Mutating a nanobody against the archaeal protein Alba

The target was the archaeal DNA/RNA-binding protein Alba, with the sequence: MQETKKNTENRVRKPMDENVIYVGIKPFTNYVMALITMIARKKKEIKVIARGKFISKAVDIVEVAKNRFSSEENRIEIINIKTDSEKFIQRGENGREREITVSVIEITVKKKNE

The starting nanobody, numbered sequentially along its chain, was: EVQLVESGGGLVQAGDSLRLSCTASGRTFSDYLGAWFRQAPGKEREFVSVINSDDGNTDYADSVRGRFSISADSAKNTVYLQMNSLKPEDTAVYYCAVLGFGYDPSTGRLHALDHWGQGTQVTVSS

Predicted complex (target, then binder):
């Protein structure tokens, strides 16, 4: 495991984290709820970020929010999609290490006309 | 299959309150959002309020924030919308919705299982 022993500083998240959703194992509805809440309250861009198997989930979250919760006055739009690759070391059950490459997506959304 | 029945609509005067109820019959989902939408004559349907049935988190459209309150009683399979300080511009047909999702992370498939009520009229006169 490549996690640092302990984050030596229990710091408040950077301002960018307030406008970012990292997609993982939580229920699908939790991510949809988080996105529509942030868009409704924020006048800034919201980034939805996912890795590997969660990439399709991230796309689905954004599309559900856009298609179910948009209106003429509150239209949600995708303004950018960025992809990337990340490498990290994964330690197996018997202590063997291997390099893993995973795909990353970053979907940027905002409320139209803001 | 889930059926949703709204009740509590009616004719009221500006400043009045109403409480809408939406009761689900049939199976409910463990992963769903309870929501209210409304449609005024000549306009698109618009989002009003949403509640995540799992953790109770809520949100509201800006036009109703501070005046409307959504809640749920999972034992009764019922979602409520308390509408206070009603204005003529709140006049609309109010629709209850259950937005259910079956997401399979192994295949990436999303099954969206939306259910909608038939609507209840709210009319606010000045």

Every structure and binding effect described here was computed rather than measured.

The first round changed the nanobody's tyrosine 32 to arginine in CDR1 and leucine 99 to serine in CDR3, and the variant ranked worse. Tyr32 had only grazed the target's Thr29, whereas Leu99 had rested against its Phe69. The variant could not be placed reliably, but a small, polar serine was plausibly a poor partner for that aromatic ring. The starting nanobody remained the working design.

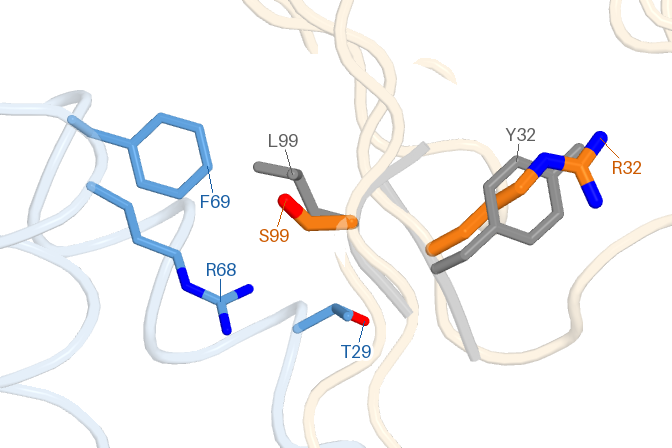
Leucine 99 to serine and tyrosine 32 to arginine near the target's Thr29, Arg68 and Phe69, with old side chains gray, new ones orange and target residues blue. In every panel, a dashed line is a polar contact in that particular model; the description keeps to bonds found in a majority of the models.

Round two, leucine 33 to serine with aspartate 59 to leucine, brought a large predicted loss. Leu33 had lain against the target's Thr29, and Asp59 in CDR2 had hydrogen-bonded to its Thr37. No dependable complex emerged. Serine offers little nonpolar surface and leucine's side chain cannot hydrogen-bond, so either mutation could have been responsible.

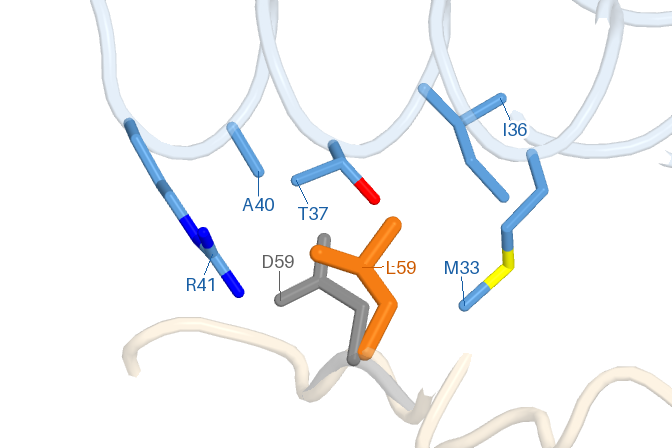
Aspartate 59 to leucine, laid onto the earlier pose, near the target's Met33, Thr37 and Arg41.

With aspartate 31 to tyrosine and leucine 33 to valine, round three also ranked far worse. Asp31 had merely brushed the target's Pro27 and Thr29. The binding geometry became uncertain, perhaps because the shorter valine lacked leucine's reach, or because the bulky tyrosine crowded its neighbors.

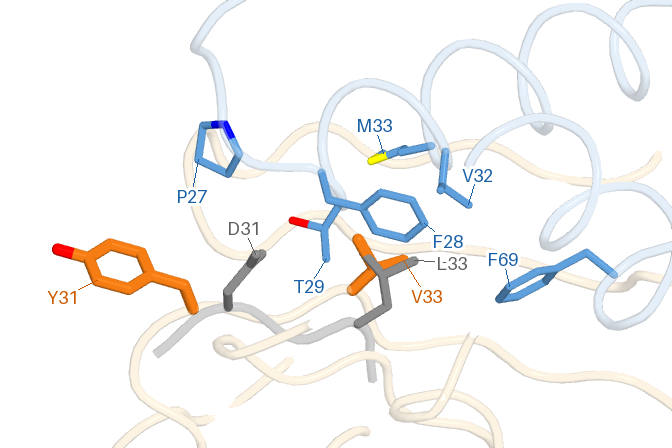
Leucine 33 to valine and aspartate 31 to tyrosine near the target's Pro27, Thr29 and Met33.

Round four combined asparagine 52 to serine in CDR2 with glycine 108 to glutamate in CDR3, for a large predicted loss. Asn52 had hydrogen-bonded to the target's Asn30, and Gly108 had sat lightly against its Ser56 and Asp60. The variant had no trustworthy placement. Serine may have been too short for the bond, and glutamate would have brought a negative charge toward Asp60.

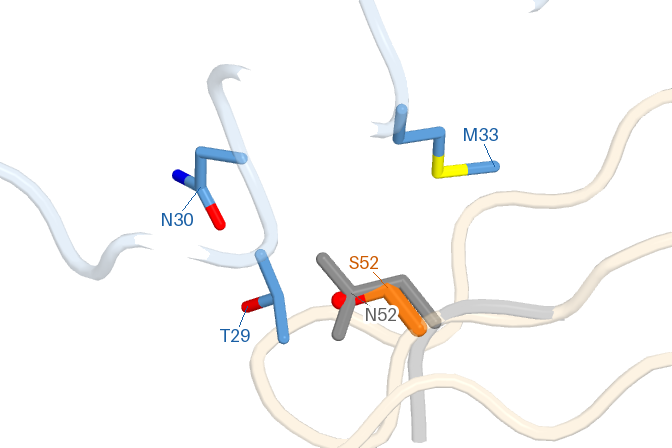
Asparagine 52 to serine beside the target's Thr29, Asn30 and Met33.

Valine 50 to tyrosine and glycine 108 to asparagine ranked far worse in round five, again leaving the complex poorly defined. Val50 in CDR2 had packed against the target's Met33, where a tyrosine ring may not have fitted. Since a neutral replacement for Gly108 had now accompanied a loss too, that position may have needed glycine's smallness or flexibility.

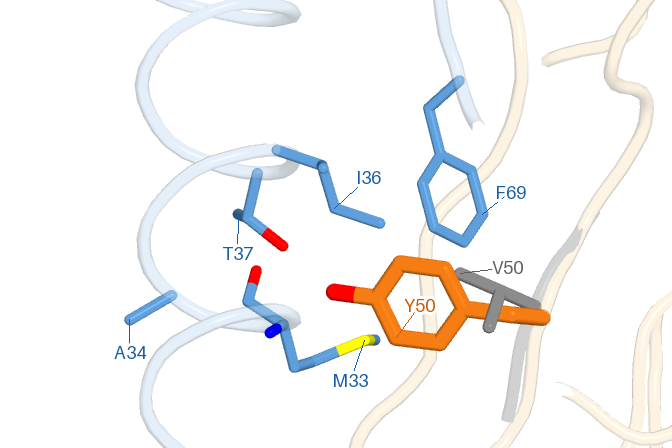
Valine 50 to tyrosine, laid onto the earlier pose, near the target's Met33, Thr37 and Phe69.

In round six, leucine 99 to asparagine and tyrosine 103 to phenylalanine gave a large predicted loss. Tyr103 in CDR3 had packed against the target's Phe28 and Lys57 while hydrogen-bonding to Ser56 and the Lys57 backbone. Phenylalanine lacks the hydroxyl for such bonds, and position 99 had again turned polar. Both were plausible causes, though the pose was too uncertain to inspect.

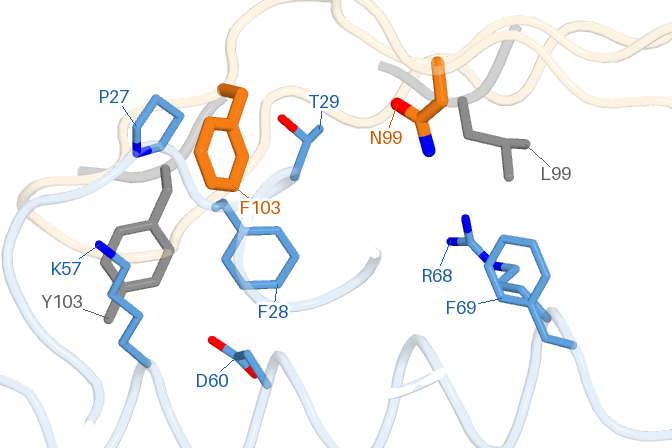
Tyrosine 103 to phenylalanine and leucine 99 to asparagine, laid onto the earlier pose, near the target's Phe28, Lys57 and Phe69.

Round seven changed proline 105 to aspartate and alanine 112 to glutamate, both in CDR3, and ranked better. Pro105 had made no lasting contact, and Ala112 had scarcely reached the target's Arg68. Now Asp105 formed a salt bridge with the target's Lys57, and Glu112 formed one with Arg68. Pairing acids with these basic helix residues probably explained the predicted gain. Leu33 also reached the target's Met33, and Tyr103 its Asp60. This became the working design.

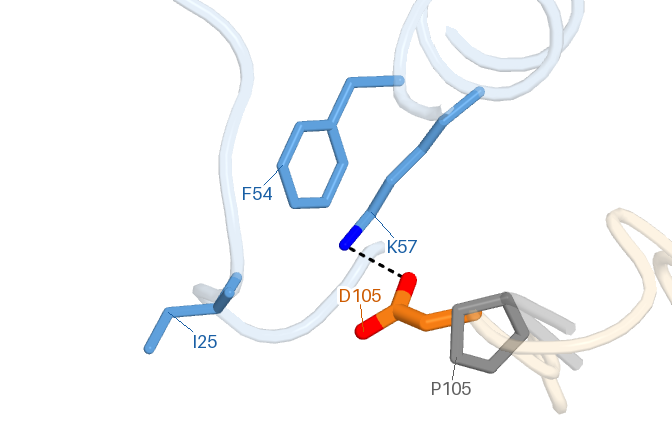
Proline 105 to aspartate near the target's Ile25, Phe54 and Lys57.

Round eight, aspartate 105 to proline with glutamate 112 to tyrosine, ranked worse. Both new salt bridges disappeared. Tyr112 lay against the target's Arg68 and hydrogen-bonded to it, and CDR2 picked up hydrogen bonds to its Thr29 and Asn30, but these apparently could not replace the charge pairs.

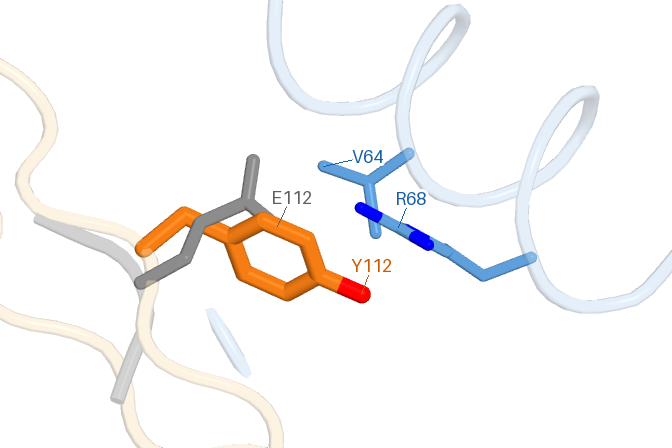
Glutamate 112 to tyrosine beside the target's Val64 and Arg68.

Leucine 33 to phenylalanine and aspartate 114 to glutamine left the ranking about level in round nine. The larger ring kept the contacts with the target's Thr29 and Met33 and added Val32 and Phe69, while Gln114 in CDR3 gave up a salt bridge to its Arg68. Better packing may have offset the lost charge, or neither mattered much. The pair was not kept.

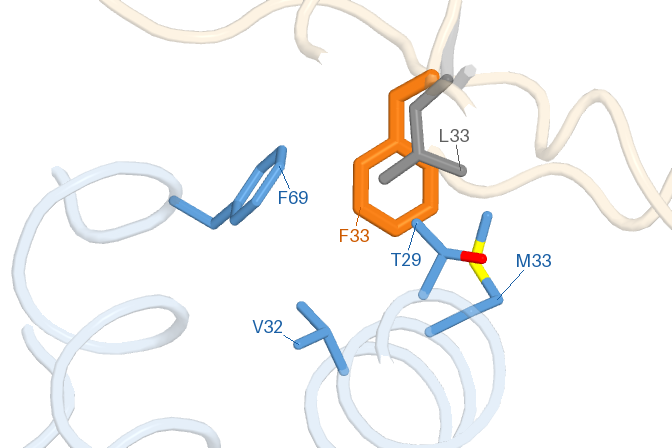
Leucine 33 to phenylalanine among the target's Thr29, Val32, Met33 and Phe69.

Round ten paired leucine 110 to tyrosine with glutamate 112 to tyrosine, and the result was a predicted loss. Tyr110 in CDR3 met the same target residues as leucine had, Phe28 and Asp60, but the neighboring Tyr103 lost its contact with Phe28. Tyr112 traded the Arg68 salt bridge for packing on the target's Val64. Crowding and lost charge pairing may both have contributed.

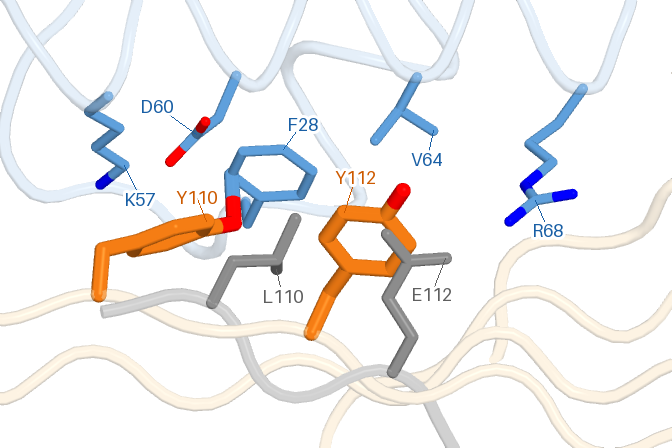
Leucine 110 to tyrosine and glutamate 112 to tyrosine near the target's Phe28, Asp60, Val64 and Arg68.

Asparagine 52 to glutamate and aspartate 105 to tyrosine ranked far worse in round eleven. Glu52 kept the hydrogen bond to the target's Asn30 and packed against it and Met33. Tyr105 lay against the target's Phe54 and Lys57, with a hydrogen bond replacing the salt bridge. The nanobody shifted, however, suggesting that the larger side chains made their contacts at the expense of the overall fit.

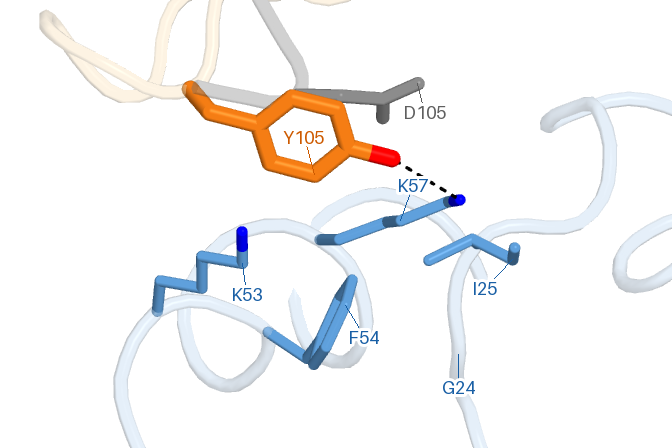
Aspartate 105 to tyrosine near the target's Ile25, Phe54 and Lys57.

Round twelve introduced asparagine 57 to arginine and leucine 99 to phenylalanine, for a predicted gain. In CDR2, the long Arg57 side chain packed against the target's Met33, which asparagine had hardly reached. Phe99 kept the contact with the target's Phe69 and extended to Arg68. Aromatic rings sit well against both phenylalanine and arginine, and the result fitted the earlier losses with polar residues at 99. Both mutations joined the working design.

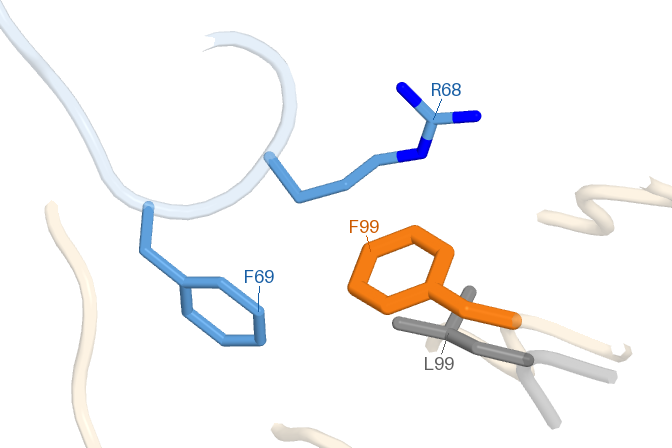
Leucine 99 to phenylalanine beside the target's Arg68 and Phe69.

A large predicted loss followed phenylalanine 101 to leucine and tyrosine 103 to aspartate in round thirteen. Phe101 in CDR3 had spanned the target's Phe28, Thr29 and Val64, but leucine reached only Phe28. Asp103 retained none of tyrosine's packing or hydrogen bonds, and the nanobody moved. Together, the two rings appeared to anchor the loop around Phe28.

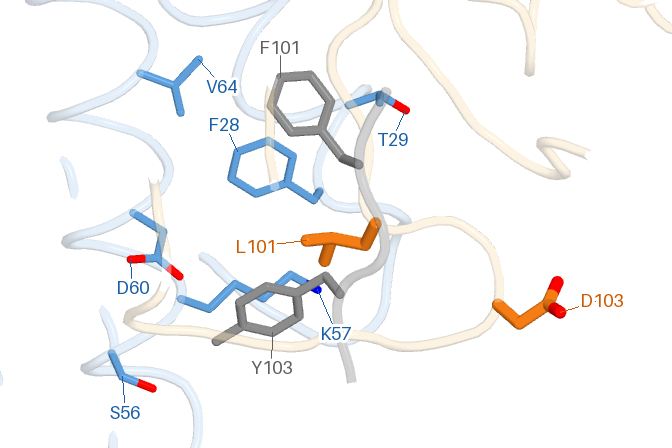
Phenylalanine 101 to leucine and tyrosine 103 to aspartate near the target's Phe28, Ser56, Lys57 and Val64.

Round fourteen, glycine 34 to asparagine with aspartate 55 to asparagine, ranked about the same and was set aside. Position 34 in CDR1 stayed clear of the target, and position 55 in CDR2 still only skimmed its Asn30. The nanobody's Asp31 gained hydrogen bonds to the target's Phe28 and Thr29, while Leu33 and Asn52 lost some packing, apparently an even exchange.

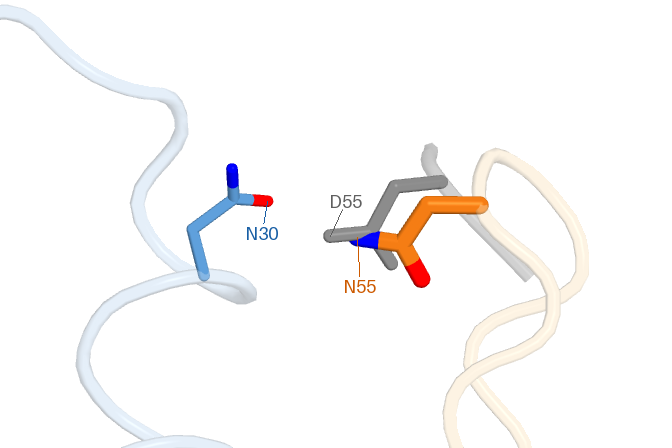
Aspartate 55 to asparagine beside the target's Asn30.

In round fifteen, arginine 57 to lysine and leucine 110 to tyrosine ranked worse. The nanobody's new lysine largely lost hold of the target's Met33. Tyr110 added contact with the target's Lys57 and a backbone hydrogen bond to its Asp60, which also paired with the nanobody's Arg109. Yet Tyr103 again lost Phe28, along with its bond to Ser56, suggesting that a ring at 110 displaced a more valuable neighbor.

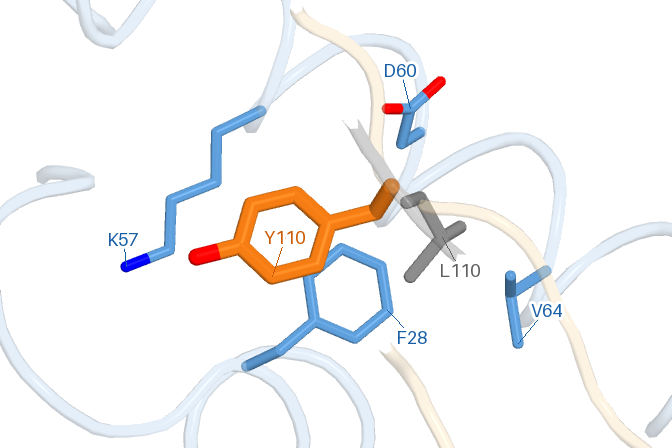
Leucine 110 to tyrosine near the target's Phe28, Lys57, Asp60 and Val64.

Leucine 33 to arginine with leucine 110 to valine produced a large predicted loss in round sixteen, and no reliable pose. Leu33 had by then been nestled among the target's Thr29, Val32 and Phe69, a largely nonpolar patch likely to disfavor a charge. Valine at 110 may also have fallen short of the target's Phe28.

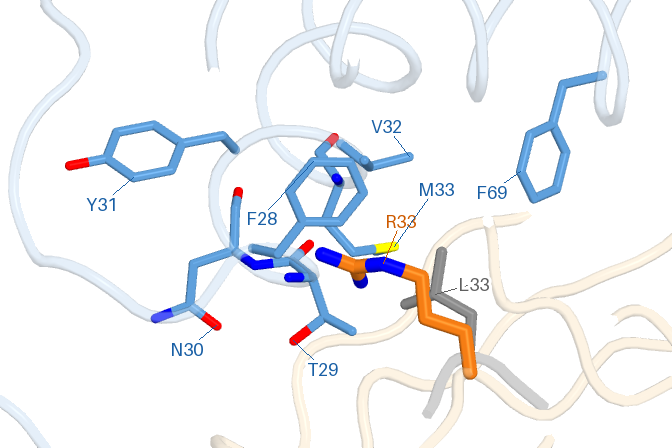
Leucine 33 to arginine, laid onto the earlier pose, near the target's Thr29, Val32, Met33 and Phe69.

Round seventeen changed aspartate 54 to asparagine and glycine 102 to lysine, and ranked better. Position 54 in CDR2 stayed against the target's Pro27 but moved its hydrogen bond from Asn30 to Thr29. Position 102 in CDR3 made no persistent contact before or after, and Asp59 lost its packing on the target's Thr37. These contacts did not clearly explain the predicted gain. Both mutations were kept.

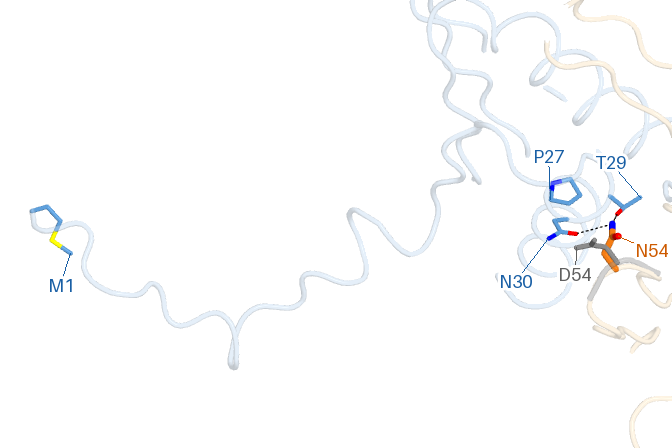
Aspartate 54 to asparagine near the target's Pro27, Thr29 and Asn30.

That working design was the best overall, ranking far better than the start with a confidently predicted interface. It carried Asn54, Arg57, Phe99, Lys102, Asp105 and Glu112, and its sequence was: EVQLVESGGGLVQAGDSLRLSCTASGRTFSDYLGAWFRQAPGKEREFVSVINSNDGRTDYADSVRGRFSISADSAKNTVYLQMNSLKPEDTAVYYCAVFGFKYDDSTGRLHELDHWGQGTQVTVSS

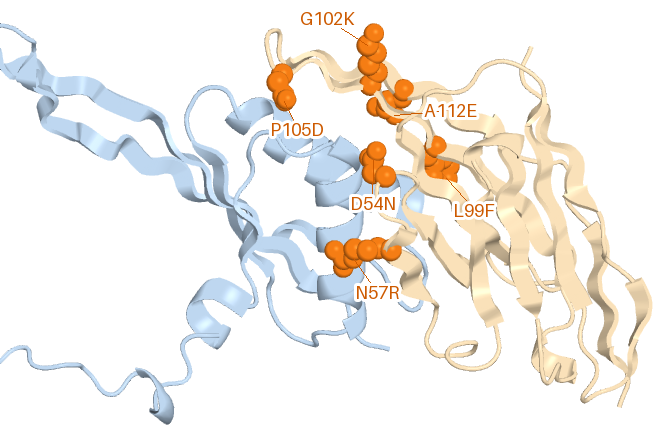
The final complex, with the target pale blue, the nanobody pale orange and side chains that differ from the start as orange spheres.

Because mutations came in pairs, the preference at any one position remained an inference. The predictions favored nonpolar cover for the target's helical surface at Phe28, Val32, Met33, Val64 and Phe69. On the nanobody, that meant aromatic rings at 99 and 101, tyrosine with its hydroxyl at 103, leucine or possibly phenylalanine at 33, valine at 50 and leucine at 110, with arginine at 57 lying along Met33. Around this core, they favored acids at 105 and 112 facing the target's Lys57 and Arg68, and asparagines at 52 and 54 beside its Thr29 and Asn30. They disfavored small or polar replacements in the core, added bulk at 50, 108 or 110, and tyrosines that gained contacts at the price of a salt bridge.